# Nanobody replacements at the surface of RelE

The target is the addiction module toxin RelE from the Parcubacteria group: MEIRNFSTDVDKFLESLEEITRSKVSKVLHMLIMVGNEIEMPYSKSLGGGLFELRISGKVPIRIIYCFHENCAILLHAFAKKTDRIAKRELDLAKRRQTAIS

The starting binder is a 123-residue nanobody: EVQLVESGGGLVQPGRSLTLSCAASGFSIDLYGMGWYRQAPGKQRELVAAIGLARTDYADSVKGRFTISRDNAKNSIYLQMNSLRPEDTALYYCAKSRYLAGLPYRPEEYDYWGQGTQVTVSS

Backbone model:
């Protein structure tokens, strides 16, 4: 399976991460490529509505919201998890971006 | 700004070895697929080797002789070329995939290219 970013802001966020964190992100992205839609906890969680969350644990937890489109995984939004809950604005952004690719 | 700088080319005799290097800047190679392409005069650019996060692949003509590798700490990829033949004479290009972590096969899957380093195999 191929992975594509929705826009350059996803690239910019991932590039801003410290090397150790980027290495962990790379490993989770590799898992998504190898396993595809069979990926599951602890690496991925369904959010409903065709949205999924990649989960990168660590000192600063990273979340990447994605969807599947035309045999690709589209990374819609990436952010650092600042609290125990995903902020509504992060999910709303991903939903808007998902709609834009349909 | 993304840049790819190849080095290590030269004139060598058949049967000898060369190591090509590609230094990347403006992005982290640990997120992207990368590749080596080559182009001989009058021919189309062809894939030599591709490297994703965990997988590699090679053109049939170089399997067993060439090895692609990456060093994430130096933000560089390499091409070890053993048992060189005159038919390996070409301008060798390093390229970055537009796709995260994937193993890129087609030239249109690459969004940045280096200027190339010349390899000439001649007796």
């Amino acid at each position: 399976m191929e992975i594509r970013n929705f826009s350059t802001d996803v690239d910019k966020f991932l590039e801003s991460l410290e090397e150790i964190t980027r290495s962990k992100v790379s490993k989770v992205l590799h898992m998504l490529i190898m396993v595809g839609n069979e990926i599951e906890m602890p690496y991925s969680k369904s959010l409903g509505g065709g949205l999924f969350e990649l989960r990168i644990s660590g000192k600063v937890p990273i979340r990447i919201i994605y969807c599947f489109h035309e045999n690709c995984a589209i990374l819609l939004h990436a952010f650092a998890k600042k609290t125990d809950r995903i902020a509504k604005r992060e999910l709303d952004l991903a939903k808007r971006r998902q709609t834009a690719i349909s | 700004e993304v840049q790819l700088v190849e080095s290590g080319g030269g004139l060598v005799q058949p049967g000898r070895s060369l190591t090509l290097s590609c230094a990347a800047s403006g992005f982290s190679i640990d997120l992207y697929g990368m590749g080596w392409y080559r182009q001989a005069p009058g021919k189309q650019r062809e894939l030599v080797a591709a490297i994703g996060l965990a997988r590699t692949d090679y053109a049939d003509s170089v399997k067993g002789r060439f090895t692609i590798s990456r060093d994430n700490a130096k933000n560089s990829i390499y091409l070890q070329m053993n048992s060189l033949r005159p038919e390996d004479t070409a301008l060798y290009y390093c390229a970055k995939s537009r796709y995260l972590a994937g193993l890129p096969y087609r030239p249109e899957e690459y969004d940045y290219w280096g200027q190339g380093t010349q390899v000439t195999v001649s007796s």

The site comprises the target's strand from E2 to N5, nearby L75, and a helical surface that includes D11, L14, E15, R22, S26, H30 and I33. Numbering runs sequentially along each chain, following no antibody scheme. All structures and changes in binding described here are computed, and none is measured. Each mutant is made from and compared with the reference, the best design so far, which at first is the starting nanobody.

1. How does binding shift, if at all, with L100F/D111A? In the binder's CDR3 loop, L100 grazes target I3, N5, L14 and L75, while D111 has no steady partner. Predicted binding shifts downward, and the reference stays. The mutant cannot be placed reliably on the target, so no contacts are available to explain the drop.

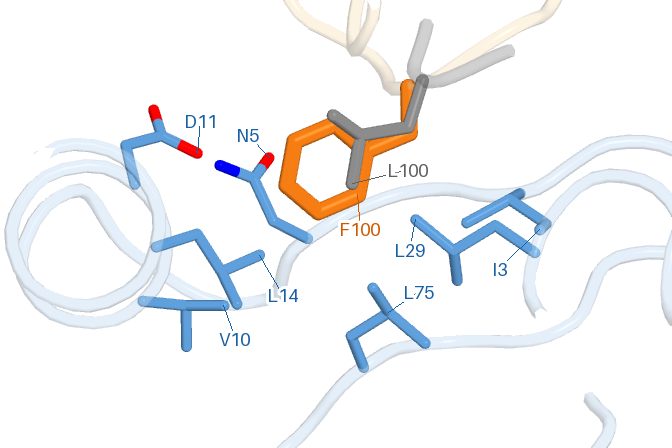
L100F near target I3, N5, L14 and L75, with the old side chain gray, the new one orange and target residues blue. The close-ups each come from a single predicted structure, whose polar contacts are dashed; the description keeps to bonds found in a majority of the models.

2. What happens to binding if F27Y/A101I goes in? Binder F27, in CDR1, brushes target E15, and A101 rests against target I33. Predicted binding decreases, so neither replacement is kept. The mutant's position is uncertain. Both side chains grow, which might cause crowding, but their effects cannot be separated.

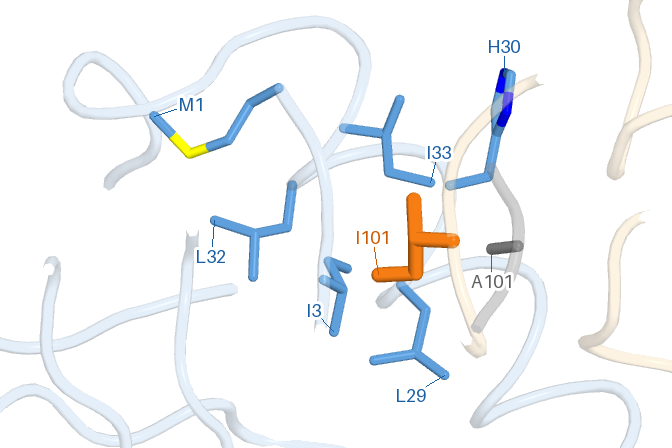
A101I laid onto the reference pose, near target I3, L29, H30 and I33.

3. True or false: Y32R/G102R binds less tightly than the reference? Binder Y32 hydrogen-bonds to target D11, and G102 makes no lasting contact. True, it is predicted to bind less tightly and is dropped. Arginine might seem a natural partner for acidic D11, but no dependable bound structure emerges to support that pairing.

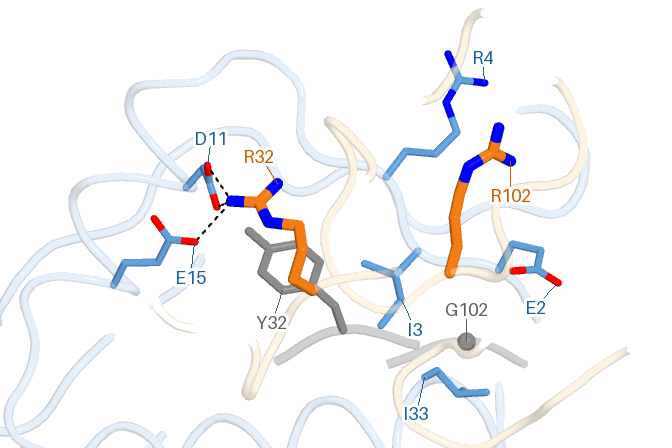
Y32R/G102R with target E2, R4, D11 and E15.

4. What is D30W/L53Y likely to do to binding? Binder D30 forms a salt bridge with target R22 and a backbone hydrogen bond with target S26, while L53, in CDR2, lies against target S26 and H30. It likely diminishes binding, by prediction, and the reference stands. The new contacts are unresolved, though tryptophan cannot form a salt bridge, which may be part of the cost.

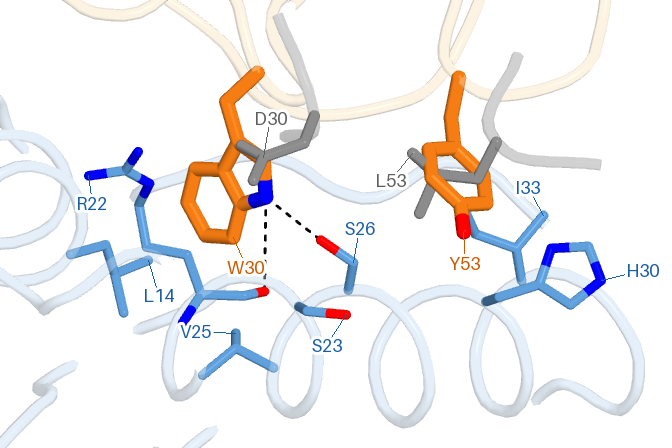
D30W/L53Y with target R22, S26 and H30.

5. Which way, if any, does binding move with R55A/L100W? Binder R55 lightly touches target I33 and M34, and L100 skims target I3, N5, L14 and L75. Computed binding moves downward, and the mutant is set aside. It has no trustworthy pose. Both mutants with an aromatic ring at 100 fare worse, hinting at limited room, although each carries another replacement.

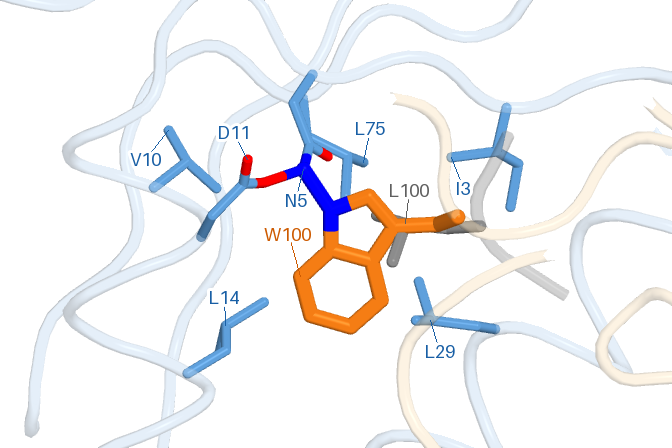
L100W among target I3, N5, L14 and L75.

6. Suppose D30P/A54V is introduced: what happens to binding? Binder D30 pairs with target R22 and has a backbone hydrogen bond with S26, and A54 sits against target H30. Modelled binding decreases, leaving the reference as it is. With no clear pose the cause is conjecture, but proline removes the negative charge and also restricts the CDR1 backbone.

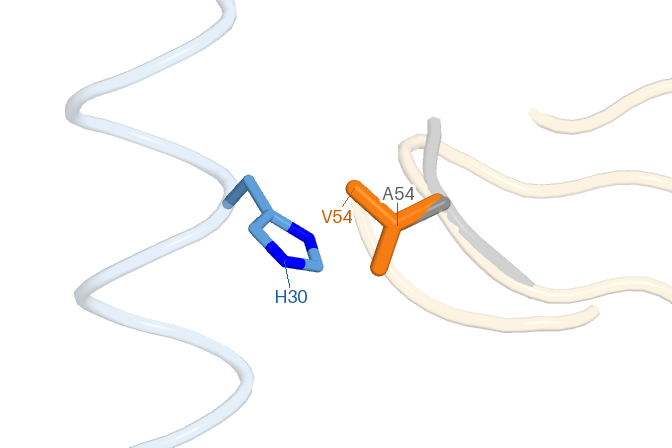
A54V laid onto the reference pose, beside target H30.

7. True or false: Y99L/L100V/A101T holds the target less tightly than the reference does? Binder Y99 leans on target R4, L100 grazes the patch around target L14, and A101 meets target I33. True, the predicted hold is weaker, and the mutant is discarded. Three neighbours change together and the bound arrangement is unclear, so none can be blamed alone.

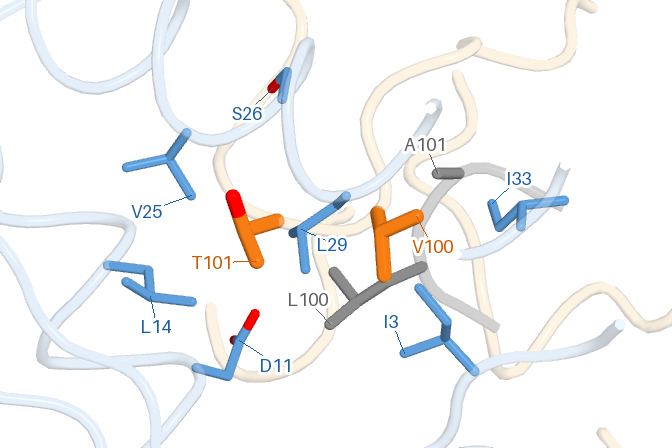
L100V/A101T with target I3, L14, L29 and I33.

8. What is the likely effect of F27S/S28Y/Y99L? Binder F27 brushes target E15, S28 hydrogen-bonds to target E15 and R22, and Y99 lies against target R4. It is predicted to enhance binding and becomes the reference. S27 now hydrogen-bonds to E15, Y28 lies along R22, and L99 keeps the R4 contact. Elsewhere, binder L31 gains target V25 and binder E109 no longer sits near the like-charged target E2, while the D30 bond to S26 and the A54 contact with H30 go. Plausibly, serine takes over the polar role while tyrosine offers the arginine a broad face.

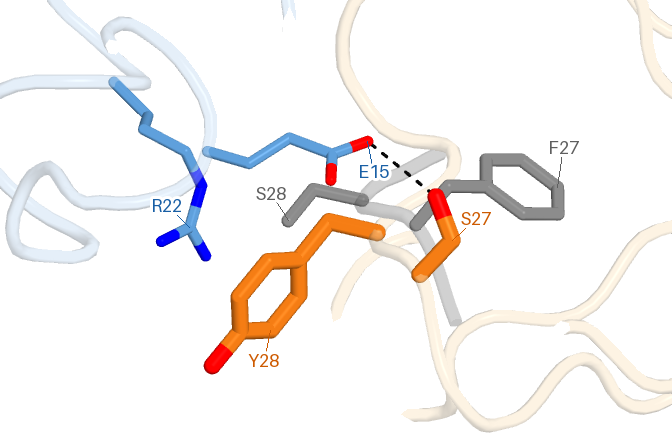
F27S/S28Y beside target E15 and R22.

9. Does binding shift with Y32D/R55Y/L100I? In the new reference, Y32 hydrogen-bonds to target D11 and touches E15, R55 forms a salt bridge with target E2, and L100 nestles against target N5, L14 and L75. It shifts downward in the prediction, and the reference holds. No reliable pose results, but an aspartate beside two target acids and the loss of the charge at 55 are both plausible costs.

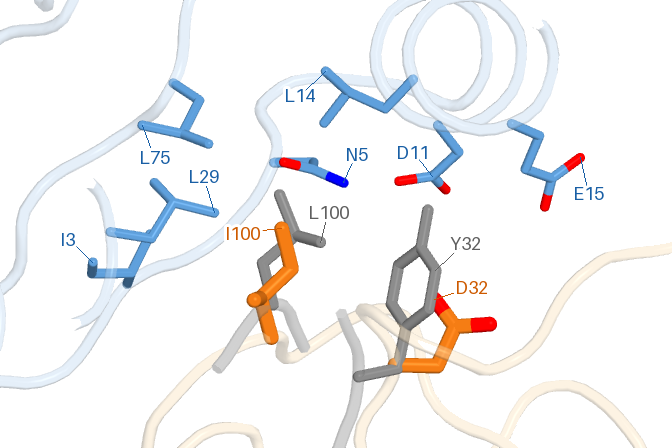
Y32D/L100I with target N5, D11, L14, E15 and L75.

10. What becomes of binding with Y28S/L31F/L99F? Binder Y28 contacts target R22, L31 fits against target L14, V25 and S26, and L99 meets target R4. Predicted binding decreases sharply, and nothing is carried forward. The mutant's placement is unsettled. Phenylalanine may be too bulky at 31, and undoing the tyrosine at 28 may add to the loss.

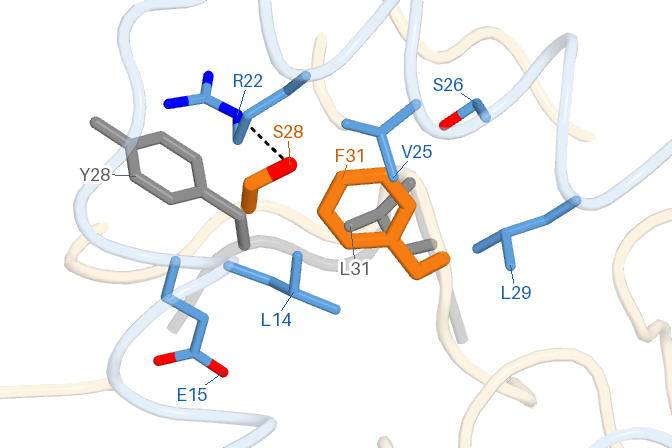
Y28S/L31F with target L14, R22, V25 and S26.

11. True or false: Y32H/L99W binds less tightly than the reference? Binder Y32 touches target D11 and E15, hydrogen-bonding to D11, and L99 rests on target R4. False, it is predicted to bind more tightly and becomes the reference. H32 still touches both acids but hydrogen-bonds to E15, and W99 spans target R4 and N5. Binder L53 and A101 also gain target L29 and I3, respectively. A compact polar ring may suit the acids, and a broad indole may cover more of the strand, but neither is tested alone.

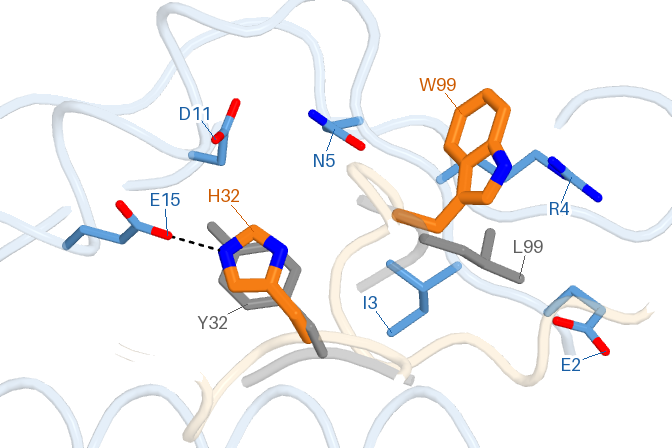
Y32H/L99W with target R4, N5, D11 and E15.

12. What is L31P/L100Y/L103Q likely to do? Binder L31 sits against target L14, V25 and S26, L100 contacts target N5, D11 and L75, and L103 just reaches target E2. It is expected to diminish binding greatly, so the reference stays. There is no credible pose to inspect, but exchanging two well-packed leucines for a rigid proline and a large tyrosine could disrupt the middle of the interface.

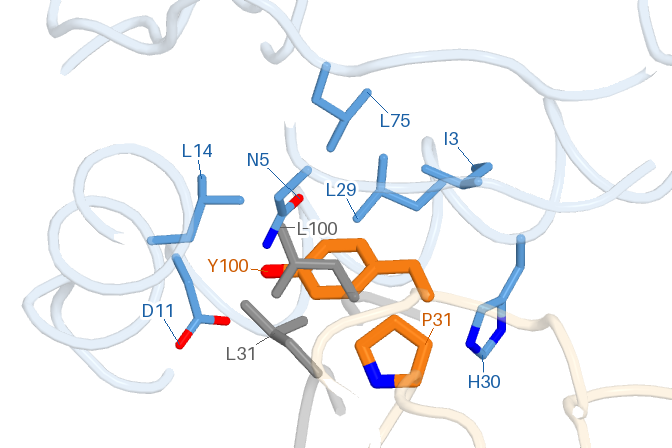
L31P/L100Y with target N5, D11, L14 and L75.

13. How, if at all, does Y28W/L100S/G102Y shift binding? Binder Y28 lies on target R22, L100 meets target N5, D11 and L75, and G102 skims target E2 and I3. Computed binding shifts far downward, and the mutant is dropped. W28 keeps R22, S100 hydrogen-bonds to N5 and D11, and Y102 reaches target R4. However, binder E109 loses its salt bridge with R4, and L31 loses target V25. The new hydrogen bonds may not repay the lost leucine packing, and Y102 may displace E109.

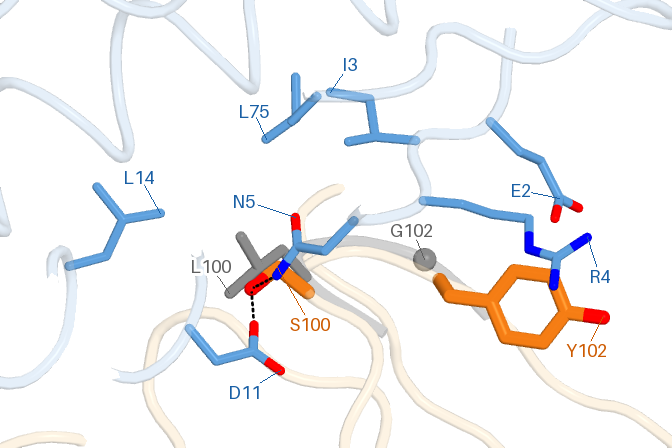
L100S/G102Y with target R4, N5, D11 and L75.

14. If L53V/R98L is introduced, what happens to binding? Binder L53 rests on target S26 and L29, and R98 has a backbone hydrogen bond with target N5. Predicted binding decreases steeply, and the reference is unchanged. V53 has no steady contact, while L98 keeps a backbone bond and touches target N5, S7, T8 and D11. The pose shifts, and CDR1 gains some contacts but loses others, including the S27 bond to target E15. Valine may be too short to reach the helix, or L98 may pull the binder out of position.

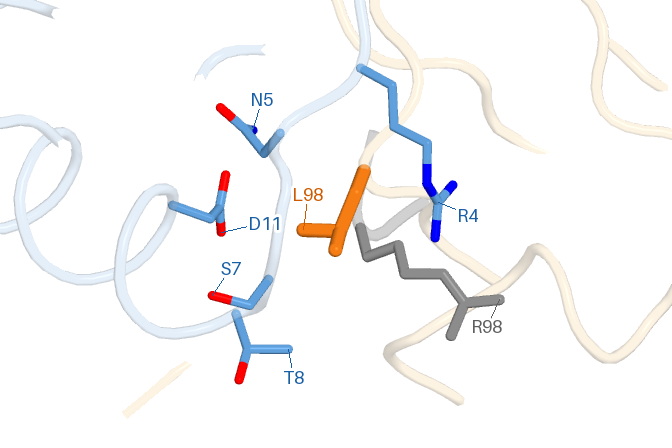
R98L with target N5, S7, T8 and D11.

15. True or false: L53I/A54G holds the target less tightly than the reference does? Binder L53 contacts target S26 and L29, and A54 now lies against target I33. False, the predicted hold is far tighter, and this becomes the reference. I53 keeps both partners and adds target H30, which G54 only grazes. Binder R55 picks up target I33, and L31 adds target R22. Isoleucine's shape and glycine's flexibility may let CDR2 settle against the helix, though the credit belongs to the pair.

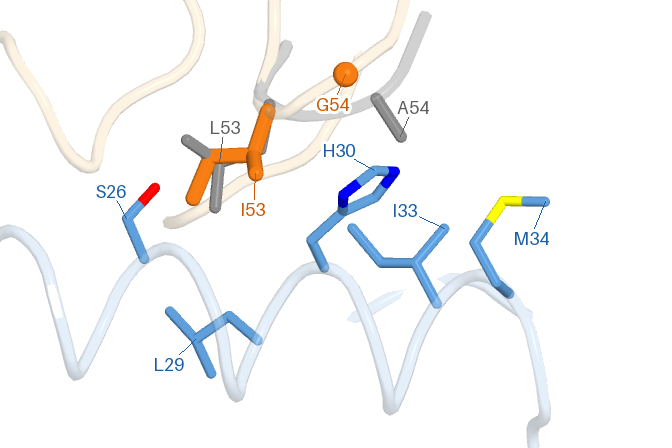
L53I/A54G with target S26, L29, H30 and I33.

16. What effect is R55M/Y105R likely to have? Binder R55 forms a salt bridge with target E2 and leans on I33, while Y105 has no stable target contact. It is predicted to diminish binding greatly and is not kept. M55 retains I33 but cannot pair with E2, and R105 finds no steady partner. The missing salt bridge is the likeliest cause, although an indirect effect from position 105 remains possible.

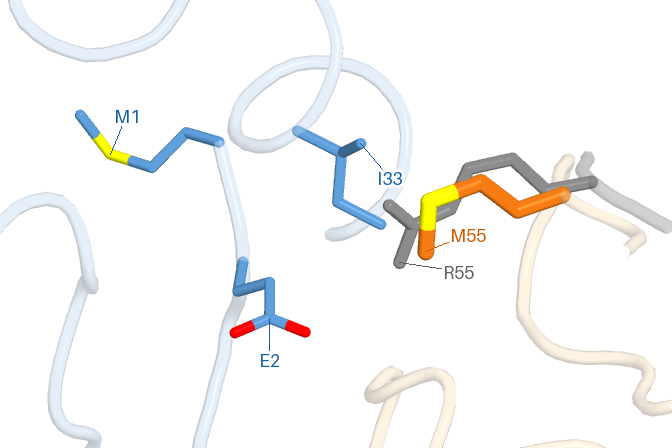
R55M with target M1, E2 and I33.

17. Does binding move with D30E/Y105R? Binder D30 lies against target R22 in a salt bridge, and Y105 makes no lasting contact. Modelled binding moves downward, so the reference stands. E30 keeps the bridge and R105 again has no partner, while binder L31 loses target R22 and I53 gains target I33. These small differences do not clearly explain the result.

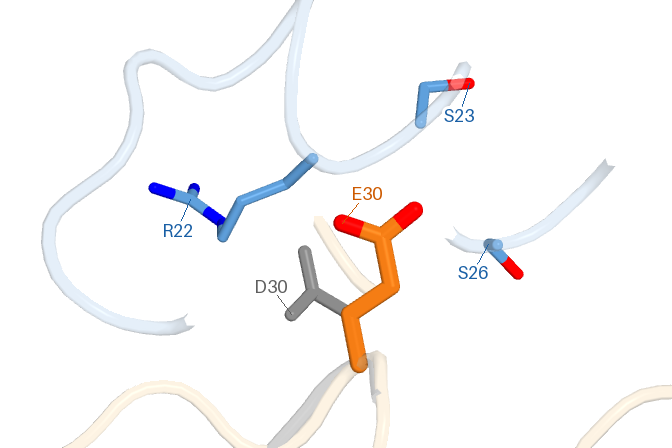
D30E with target R22, S23 and S26.

18. What happens to binding once Y28R/R55K/L103E is in place? Binder Y28 rests on target R22, R55 engages target E2 and I33, and L103 brushes E2. Predicted binding decreases greatly, and the reference stays. R28 touches target E15 and R22, bringing two positive charges close, K55 has no steady contact, and E103 only brushes E2. Binder K96 also loses its salt bridge with E15. Repulsion and lost charge pairs probably act together.

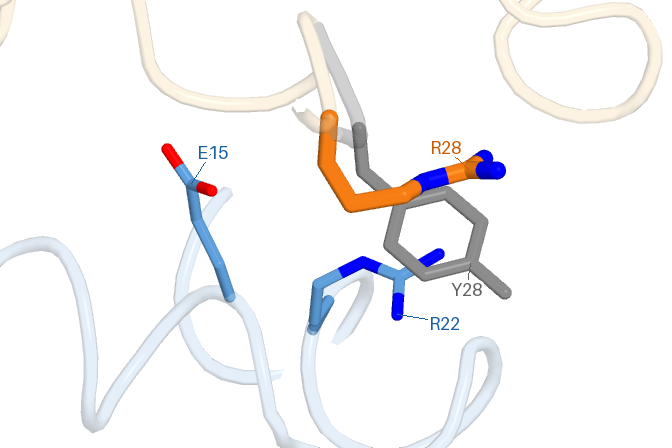
Y28R beside target E15 and R22.

The best design overall is mutant 15, which carries F27S/S28Y/Y32H/L53I/A54G/Y99W relative to the start. It is predicted to bind far better than the starting nanobody, with moderate confidence in the modelled interface.

Its sequence is: EVQLVESGGGLVQPGRSLTLSCAASGSYIDLHGMGWYRQAPGKQRELVAAIGIGRTDYADSVKGRFTISRDNAKNSIYLQMNSLRPEDTALYYCAKSRWLAGLPYRPEEYDYWGQGTQVTVSS

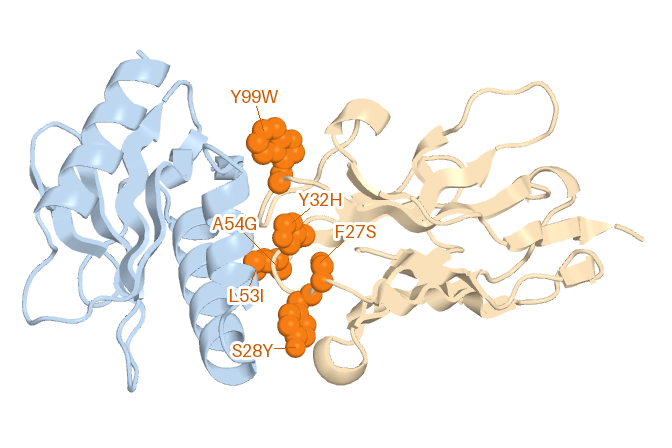
The final complex, with the target pale blue, the binder pale orange and side chains that differ from the start as orange spheres.

What does this target want from a binder? Since every mutant combines replacements, preferences at single positions are inferences. The predictions favor medium-sized aliphatic side chains in the middle of the site: binder L31 against target L14 and V25, I53 against target S26, L29 and H30 with glycine next to it, and L100 beside target N5. They favor aromatic rings against the target's arginines, Y28 on R22 and W99 on R4, and compact hydrogen-bonding side chains at 27 and 32 near target E15. Backbone hydrogen bonds from binder R98 and L100 hold target N5, and binder D30, R55, K96 and E109 pair with the opposite charges of target R22, E2, E15 and R4, respectively.

The predictions disfavor mutants that replace the binder's leucine at 31 or 100, put valine or tyrosine at 53, bring proline into CDR1, or set a like charge beside target R22 or the D11 and E15 patch. They also favor leaving binder D30 and R55 as they are, since even the mutants that conserve those charges fare worse.